The starting design is an antibody Fv modelled against a bacterial YdhR family protein.

Target sequence: MAQKLVQINFHYAIPKQQLQAGTDEALALIQQAPGLIWKIWIYNDQDKIAGGIYLFENEDTARAYANGPVVASLKNSPVFSDFNVRLFDIMREQSQATHAYLGGSFPH

Starting design: VH: EVKLQESGGGLVQPGGSMKLSCVASGFTFSSHYMSWVRQSPEKGLEWVAEILTKLRSYATHYAESVKGKFIISRDDSKSRLYLQMNSLRAEDTGIYYCVLFSFFRYSMDYWGQGTSVTVSS VL: DIQLTQSPAFMAASPGEKVTITCSVSSSDIDIFVHWYQQKSETSPKPWIYGTSNLASGVPVRFSGSGSGTSYSLTISSMEAEDAATYYCQQLDEYPYTFGGGTKLEIK

The predicted pose of the binder on its target:
């Protein structure tokens, strides 16, 4: 099954310092997400947009996360709005040619 | 189910010291910021201190009224929160609550039952 | 520091009356989130309204929260005897976290 990328963006109505509390709280839950290969955590404090770019092993694990309890909790939070959750296929040749890491474990 | 249980309160003389403890269960303690809040008839509810997680090097924040006197700490392996209270005065008398901050609701969602501290001769 | 001033400090209401408790915020022109707690004799405070307008689990729908800028309120559309308690507002947007002085609500 082909790897799948999830992109999540949302607006946050709280100071960046309080957003940090949320990312720290969510870290352990996201580390345990089935099929997650990596996540890039992103924010733009000028536009008040936060989110992530997630690489999953396959579409089933990507969809399970996107419809799962962590994302649901974010959508139910009073401090977040304007959710955008999108799944993408990966252009593998171009991504690898530009040095994207698409594997599981990092070499030592 | 989230549970917070404070202990260690009691009667103490002015100038004395006391250490409060809070046992936590029902959530991943090490992933959450934790606070102490106190309550007295004169001042009502007053936030005392907060301690962050290991990712943030256990950074601490204090109300001005207790800075330099109180030390908040935590032991993630035991799921325990502590408050070392030194140089106690009468105005430190009150009920002390262990409080869980919840990011997803952006609120202090869970409070212990409180432990009573009386600073009196 | 953000100071919260509750008004009134005390009130009594008959069954069926509308009750409004206010929380004035010393902060400038930025909106914050105001949280409300209910406390009855010899118990710890209970989360009641979070994020200004969201009812905590189990809170009756006759309660509502609203506000923006420097003025926030808790409203009971129709007072019931079980609503007699002390209500506190709180902010968590910046250190030091602060509470209002409380409003003691009694049933007539």
């Amino acid at each position: 099954m082909a790897q799948k990328l999830v992109q999540i963006n949302f607006h946050y109505a709280i100071p960046k310092q309080q957003l940090q509390a949320g990312t720290d709280e969510a870290l352990a839950l996201i580390q345990q997400a089935p099929g997650l290969i990596w996540k890039i955590w992103i924010y733009n404090d000028q536009d008040k947009i936060a989110g992530g770019i997630y690489l999953f092993e396959n579409e089933d694990t990507a969809r399970a996360y996107a419809n799962g309890p962590v994302v649901a909790s974010l959508k139910n939070s009073p401090v977040f709005s304007d959710f955008n959750v999108r799944l993408f296929d990966i252009m593998r040749e171009q991504s690898q040619a530009t040095h994207a890491y698409l594997g599981g474990s990092f070499p030592h | 189910e989230v549970k917070l249980q404070e202990s260690g309160g009691g009667l103490v003389q002015p100038g004395g010291s006391m250490k409060l403890s809070c046992v936590a269960s029902g959530f991943t303690f090490s992933s959450h910021y934790m606070s102490w809040v106190r309550q007295s008839p004169e001042k009502g509810l007053e936030w005392v201190a907060e301690i962050l997680t290991k990712l943030r090097s256990y950074a601490t924040h204090y109300a001005e009224s207790v800075k330099g006197k109180f030390i908040i700490s935590r032991d993630d392996s035991k799921s325990r929160l502590y408050l070392q209270m030194n140089s106690l005065r009468a105005e430190d008398t009150g009920i002390y609550y262990c409080v869980l901050f919840s990011f997803f609701r952006y609120s202090m969602d869970y409070w212990g039952q409180g432990t009573s501290v009386t600073v009196s001769s | 520091d953000i100071q919260l001033t509750q008004s009134p400090a005390f009130m009594a209401a008959s069954p069926g009356e509308k009750v409004t408790i206010t929380c004035s915020v010393s902060s400038s022109d930025i909106d914050i989130f105001v949280h409300w707690y209910q406390q009855k004799s010899e118990t710890s405070p209970k989360p009641w309204i979070y994020g200004t307008s969201n009812l905590a689990s189990g809170v009756p729908v006759r309660f509502s929260g609203s506000g923006s800028g420097t003025s926030y309120s808790l409203t009971i559309s129709s007072m019931e005897a079980e609503d007699a308690a002390t209500y506190y507002c709180q902010q968590l947007d910046e250190y030091p976290y602060t509470f209002g002085g409380g409003t003691k609500l009694e049933i007539k």

Residues are numbered sequentially along each chain, without an antibody numbering scheme. All structures and changes in binding are computed predictions, and none has been confirmed by measurement.

The heavy chain sits along the target helix carrying Q20, A21, D24 and E25. Heavy Y33 and R56 engage D24, while heavy H32 hydrogen-bonds to E25. In CDR-H3, heavy F103 lies against the same helix, F104 reaches a second helix at target S73 and L74, and Y106 meets target I14, Q18 and V79. Light F33 rests across two target loops, at A13 and I14 and at P78 and V79. Each variant is made from, and compared with, the best design so far, called the template.

## Heavy R56Y, light Y97L

Heavy R56Y with light Y97L scores below the starting design. Tyrosine stays against target Q20 and D24 and hydrogen-bonds to T23 and the Q20 backbone, but it cannot keep arginine's salt bridge with D24. Light 97 only grazes target Q18 either way. The lost charge pair is the likelier cause, though the changes are not separated.

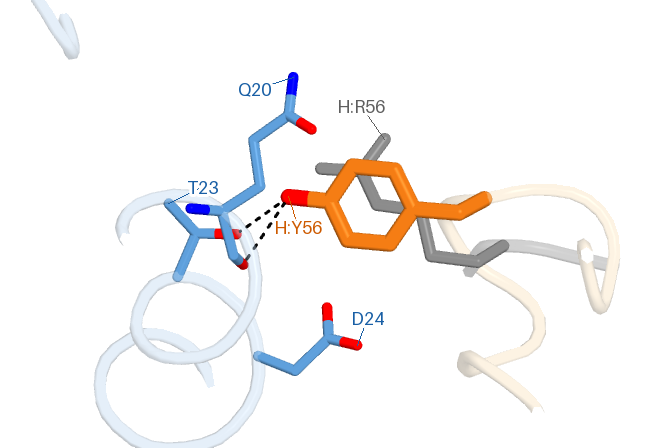
Heavy R56Y beside target Q20, T23 and D24, with the old side chain gray, the new one orange and target residues blue. The close-ups each come from a single predicted structure, whose polar contacts are dashed; the description keeps to bonds found in a majority of the models.

## Heavy F103R

With heavy F103R the modelled interface improves, and this variant becomes the template. Phenylalanine lies against target A21, G22, E25 and F80. Arginine keeps the A21 contact and the backbone hydrogen bond to E25, and adds a hydrogen bond to Q18. Next door, heavy F104 trades its backbone bond to target S77 for one to E25 and meets A26. A long side chain with a polar tip seems to suit this partly polar site.

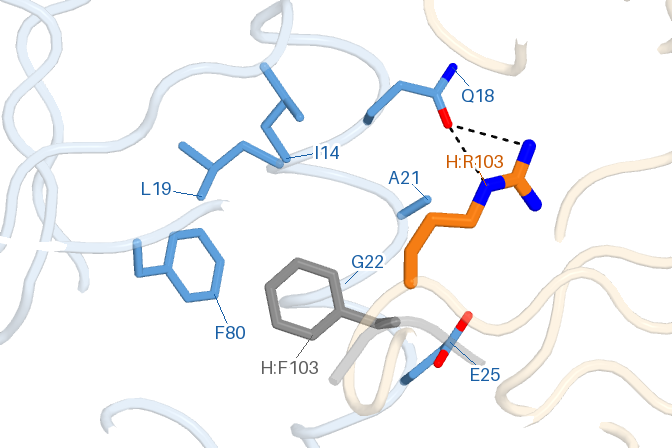
Heavy F103R among target Q18, A21, G22, E25 and F80.

## Heavy R56L/R103V

Heavy R56L/R103V ranks far worse than the template. The model cannot place this variant reliably, so its contacts are unknown. These aliphatic side chains can make neither the salt bridge to target D24 nor the hydrogen bond to Q18, and either loss could contribute.

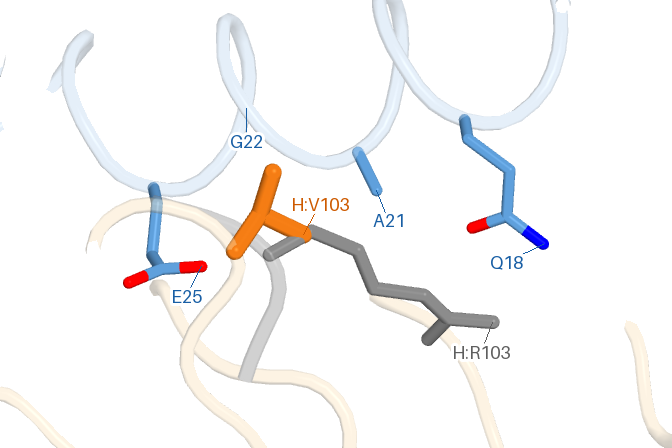
Heavy R103V with target Q18, A21, G22 and E25.

## Heavy S102G

Heavy S102G is disfavored by the calculation. Serine only brushes target E25 here, yet with glycine the pose shifts. Heavy R103 gains a salt bridge to E25, but both R103 and F104 lose their backbone hydrogen bonds to it. Serine may help hold the loop in the shape those bonds need.

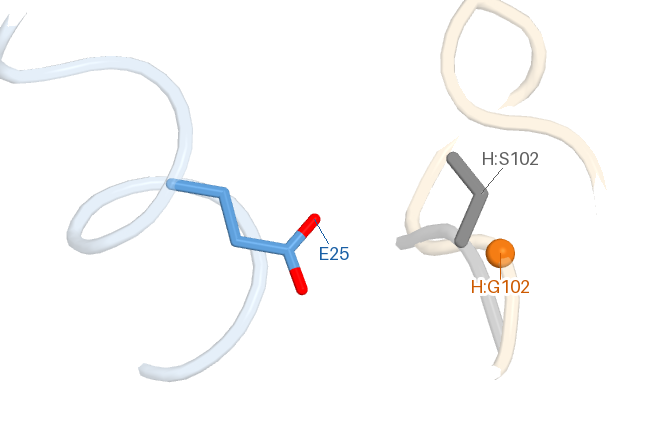
Heavy S102G next to target E25.

## Heavy Y33F/Y106S

Heavy Y33F/Y106S is far less likely to bind, by the model. No dependable placement emerges. Phenylalanine lacks the hydroxyl through which heavy Y33 bonds to target Q20 and D24, and serine removes the ring that covers target P78 and V79. The pair does not show which matters more.

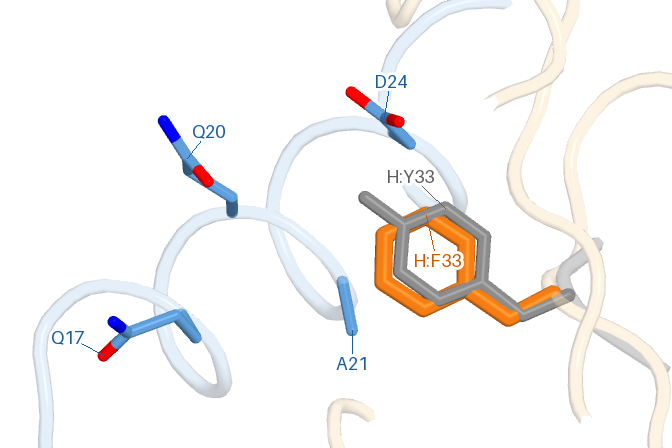
Heavy Y33F near target Q17, Q20, A21 and D24.

## Heavy H32Y/T53V

Heavy H32Y/T53V scores above the template and replaces it. Tyrosine lies against target E25, as histidine does, while valine settles against D24, which threonine hardly reaches. Even acidic residues offer carbon atoms to rest on, so a closer fit along the helix may be the reason, although neither change is tested alone.

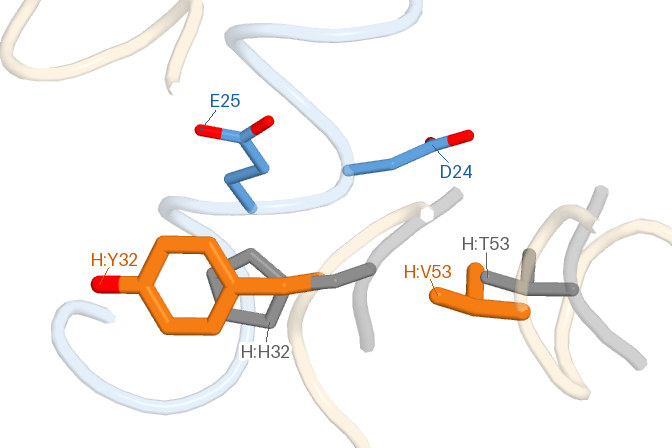
Heavy H32Y/T53V against target D24 and E25.

## Heavy S31A/F104S

The modelled interface deteriorates with heavy S31A/F104S. Heavy 31 stays at the margin, near target D24 and E25. Heavy F104, however, bridges the helices, touching target A26, L29, V70, S73 and L74. Serine keeps the backbone bond to E25 and adds a side-chain bond, but leaves that largely hydrophobic patch uncovered, which probably explains the decline.

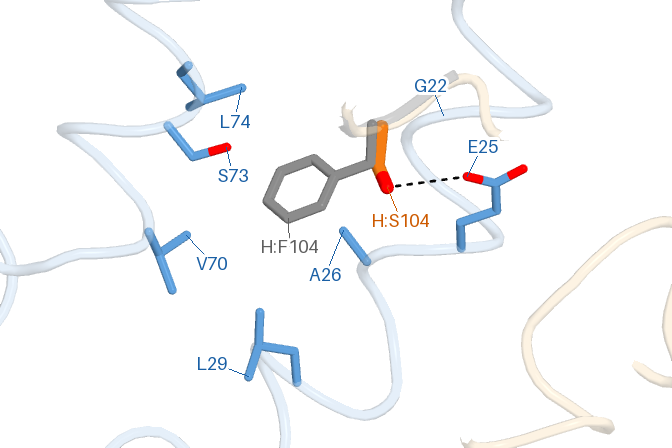
Heavy F104S facing target E25, A26, L29, V70, S73 and L74.

## Light D93M/Y95L

Light D93M/Y95L ranks better and is carried forward as the template. Aspartate touches only target P15, whereas methionine reaches I14 too, putting a flexible nonpolar side chain on a nonpolar loop. Heavy F104 also picks up target G22. Light 95 has no lasting target contact before or after, so methionine is the more evident contributor, though an indirect effect of leucine remains possible.

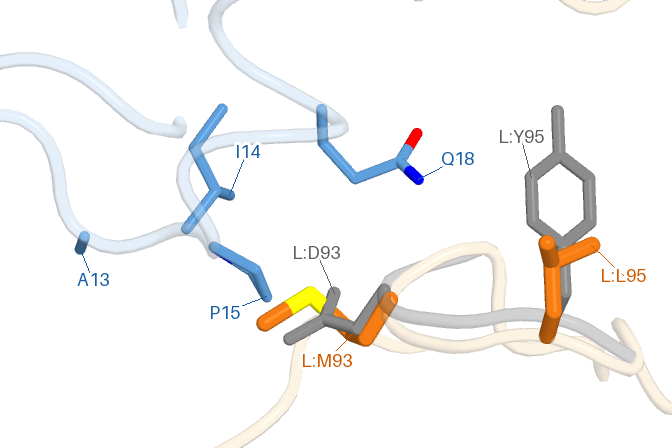
Light D93M/Y95L with target A13, I14, P15 and Q18.

## Heavy S102K, light M93L

Heavy S102K with light M93L is less likely to bind, by the model. In the current template heavy S102 hydrogen-bonds to target E25; lysine, despite its complementary charge, scarcely meets it. Leucine keeps target I14 and P15 and adds a backbone bond to Q18. Suspicion therefore falls on the loss of serine, as with glycine earlier, but leucine cannot be cleared.

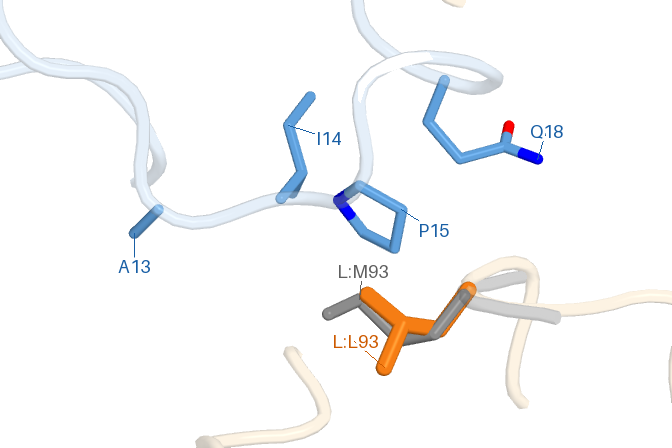
Light M93L beside target A13, I14, P15 and Q18.

## Heavy V53S, light G51E

The calculation disfavors heavy V53S with light G51E. Glutamate gains a hydrogen bond to target S77 and contact with P78 and V79, where glycine offers almost nothing. But serine largely withdraws from target D24, heavy R56 loses its close fit there, and heavy F104 leaves target S73 and L74. The new contacts apparently do not repay those losses.

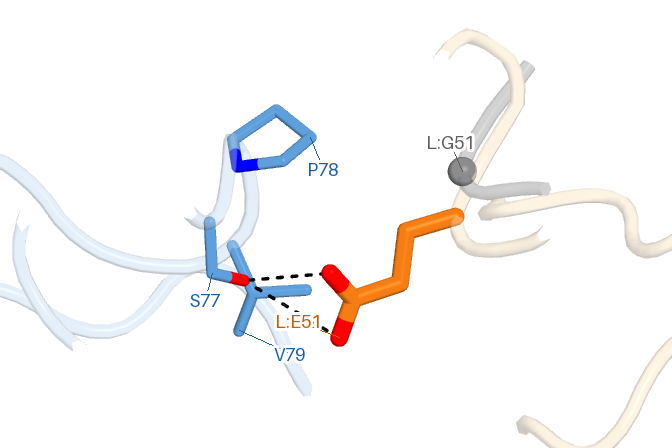
Light G51E alongside target S77, P78 and V79.

## Heavy R56L, light M93F

Heavy R56L with light M93F scores far below the template. Phenylalanine still touches target I14 and P15, but leucine retains only Q20, giving up D24 and its salt bridge, and the pose shifts. This again points toward heavy 56, although the bulkier ring at light 93 may contribute.

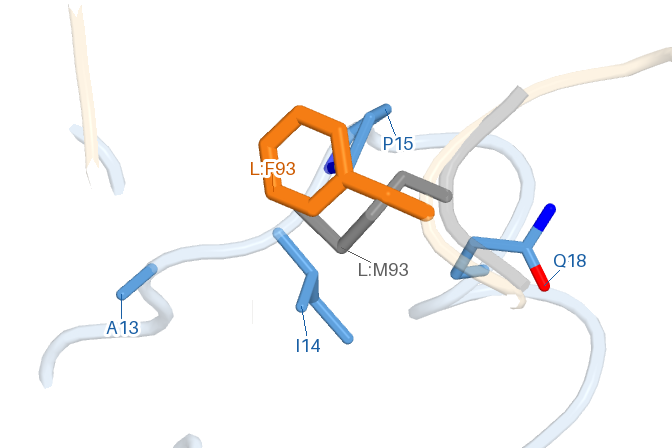
Light M93F near target A13, I14, P15 and Q18.

## Heavy R103G

On its own, heavy R103G ranks far worse. The backbone bond to target E25 survives, but the Q18 hydrogen bond and the A21 contact leave with the side chain. Heavy S102 also loses its bond to E25, and heavy R105 and Y106 lose contact with target S73 and P78, respectively. Arginine appears both to grip the helix and to steady its own loop.

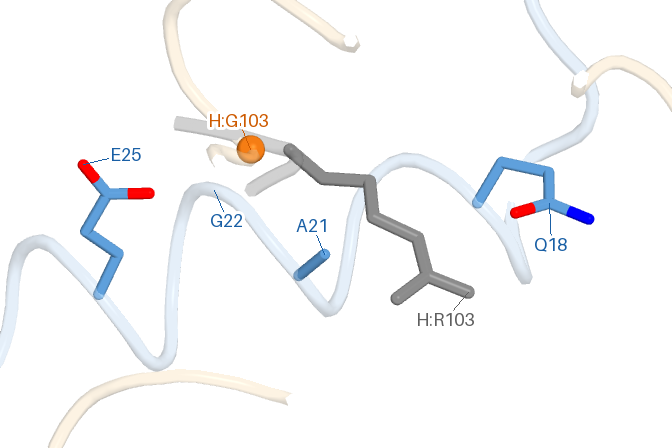
Heavy R103G with target Q18, A21, G22 and E25.

## Light F33Y/M93D

With light F33Y/M93D the modelled interface deteriorates. Tyrosine preserves phenylalanine's contacts and adds a hydrogen bond to the backbone of target P78. Aspartate keeps target P15 but loses I14. That fits a preference for a nonpolar residue at light 93, though burying the new hydroxyl could also carry a cost.

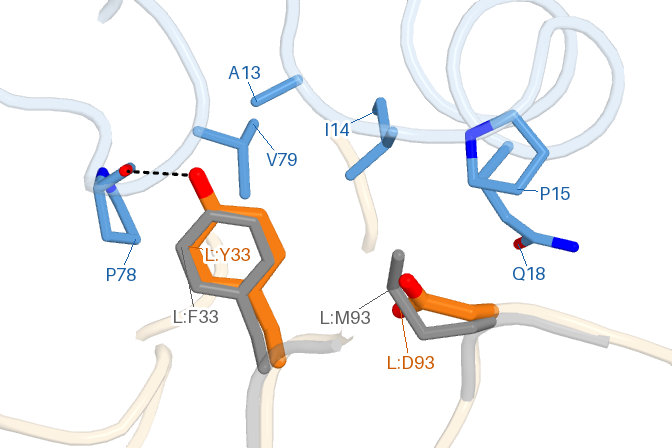
Light F33Y/M93D by target A13, I14, P15, Q18, P78 and V79.

## Heavy R56Q

Heavy R56Q is strongly disfavored by the calculation. Glutamine still lies against target Q20 and D24, and even hydrogen-bonds to D24, but the salt bridge is gone. This single change is the clearest evidence that the positive charge matters, and it agrees with the variants carrying tyrosine or leucine here.

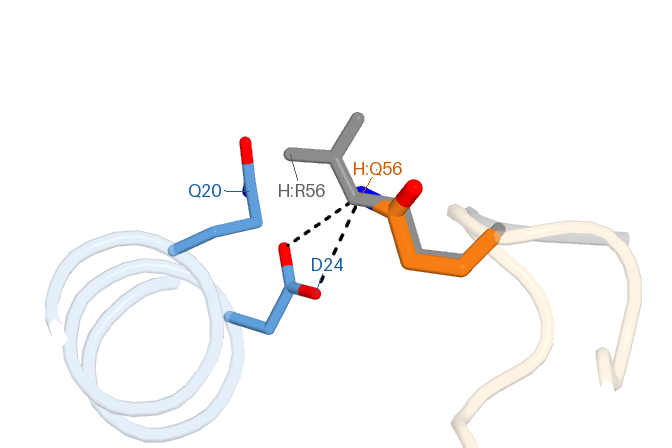
Heavy R56Q opposite target Q20 and D24.

## Heavy Y106I

Heavy Y106I ranks about level with the template, which is kept. Tyrosine covers target P78 and V79, while isoleucine meets S73 and S77 instead. Elsewhere, heavy S102 and R103 lose bonds to target E25, as heavy Y33 gains one and heavy R56 bonds to Q20. These exchanges seem to balance, so the ring looks dispensable when a sizeable hydrophobic residue replaces it.

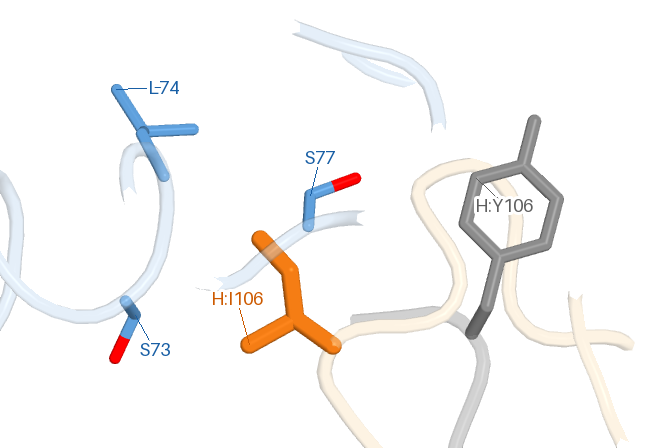
Heavy Y106I near target S73, L74 and S77, with the old binder laid onto the new pose.

## Light N54L

Light N54L leaves the ranking essentially unchanged and is not adopted. Leucine rests on target P78, which asparagine only skims, but small contacts come and go across the heavy chain, including the loss of heavy S102's bond to target E25. More nonpolar contact at this edge brings no clear predicted gain.

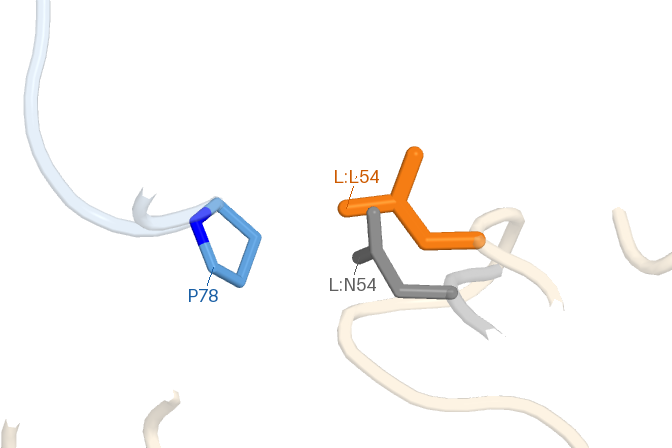
Light N54L next to target P78.

## Heavy S31L/Y33D

Heavy S31L/Y33D scores far below the template. Its position on the target is too uncertain to read contacts from. Heavy S31 is peripheral, but Y33 lies against target A21 and hydrogen-bonds to D24. Aspartate removes the ring and would bring a negative charge near D24, a plausible cause, although leucine's part is unknown.

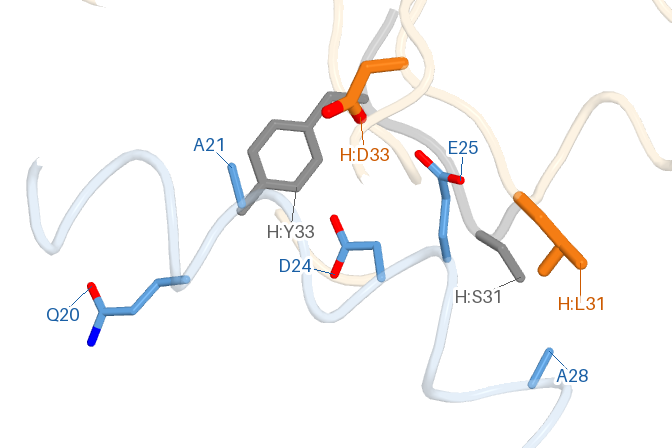
Heavy S31L/Y33D with target Q20, A21, D24, E25 and A28.

## Heavy Y32R/R56L

By the model, heavy Y32R/R56L is much less likely to bind. Again the complex has no trustworthy arrangement. Arginine replaces the ring lying against target E25 and could in principle pair with that acid, but it does not rescue a design lacking the charge at heavy 56.

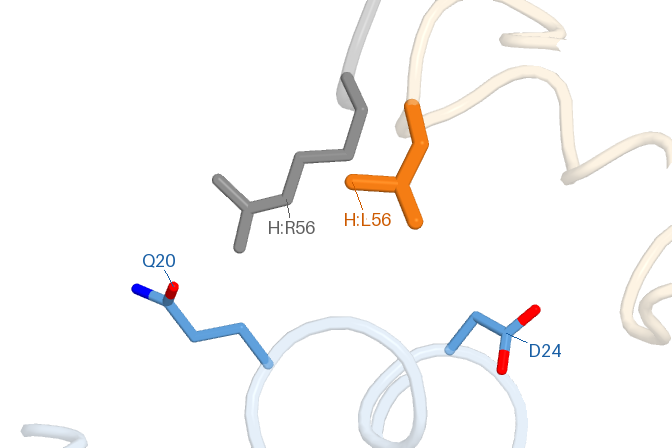
Heavy R56L beside target Q20 and D24.

## What the target wants

The best design combines heavy H32Y/T53V/F103R with light D93M/Y95L. It ranks far better than the start, and its interface is predicted with confidence.

Final design: VH: EVKLQESGGGLVQPGGSMKLSCVASGFTFSSYYMSWVRQSPEKGLEWVAEILVKLRSYATHYAESVKGKFIISRDDSKSRLYLQMNSLRAEDTGIYYCVLFSRFRYSMDYWGQGTSVTVSS VL: DIQLTQSPAFMAASPGEKVTITCSVSSSDIDIFVHWYQQKSETSPKPWIYGTSNLASGVPVRFSGSGSGTSYSLTISSMEAEDAATYYCQQLMELPYTFGGGTKLEIK

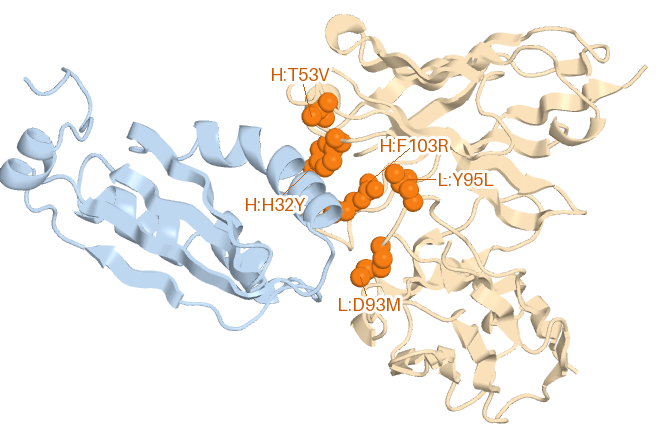
The whole final complex, with the target pale blue, the binder pale orange and side chains that differ from the start as orange spheres.

The predictions favor a firm polar hold on the helix running from target Q18 to L29. Heavy 56 should be arginine, paired with target D24, and heavy 103 an arginine that lies over A21 and reaches Q18. Serine at heavy 102, together with the backbone of heavy 103 and 104, holds target E25. Tyrosine at heavy 32 and 33 and valine at heavy 53 fit around the acidic pair, though the evidence for them comes from combined changes.

Beside this, the model prefers hydrophobic cover: phenylalanine at heavy 104 between the helices, methionine at light 93 on target I14 and P15, and phenylalanine at light 33 across the loops. Heavy 106 tolerates isoleucine, and light 54 leucine, with no predicted benefit.

The calculations argue against neutralizing heavy 56, stripping the side chain from heavy 103 or replacing serine at heavy 102. Less directly, they disfavor losing tyrosine at heavy 33, shrinking heavy 104 or putting an acid at light 93. Extra hydrogen bonds do not make up for a lost salt bridge or lost hydrophobic cover in these models.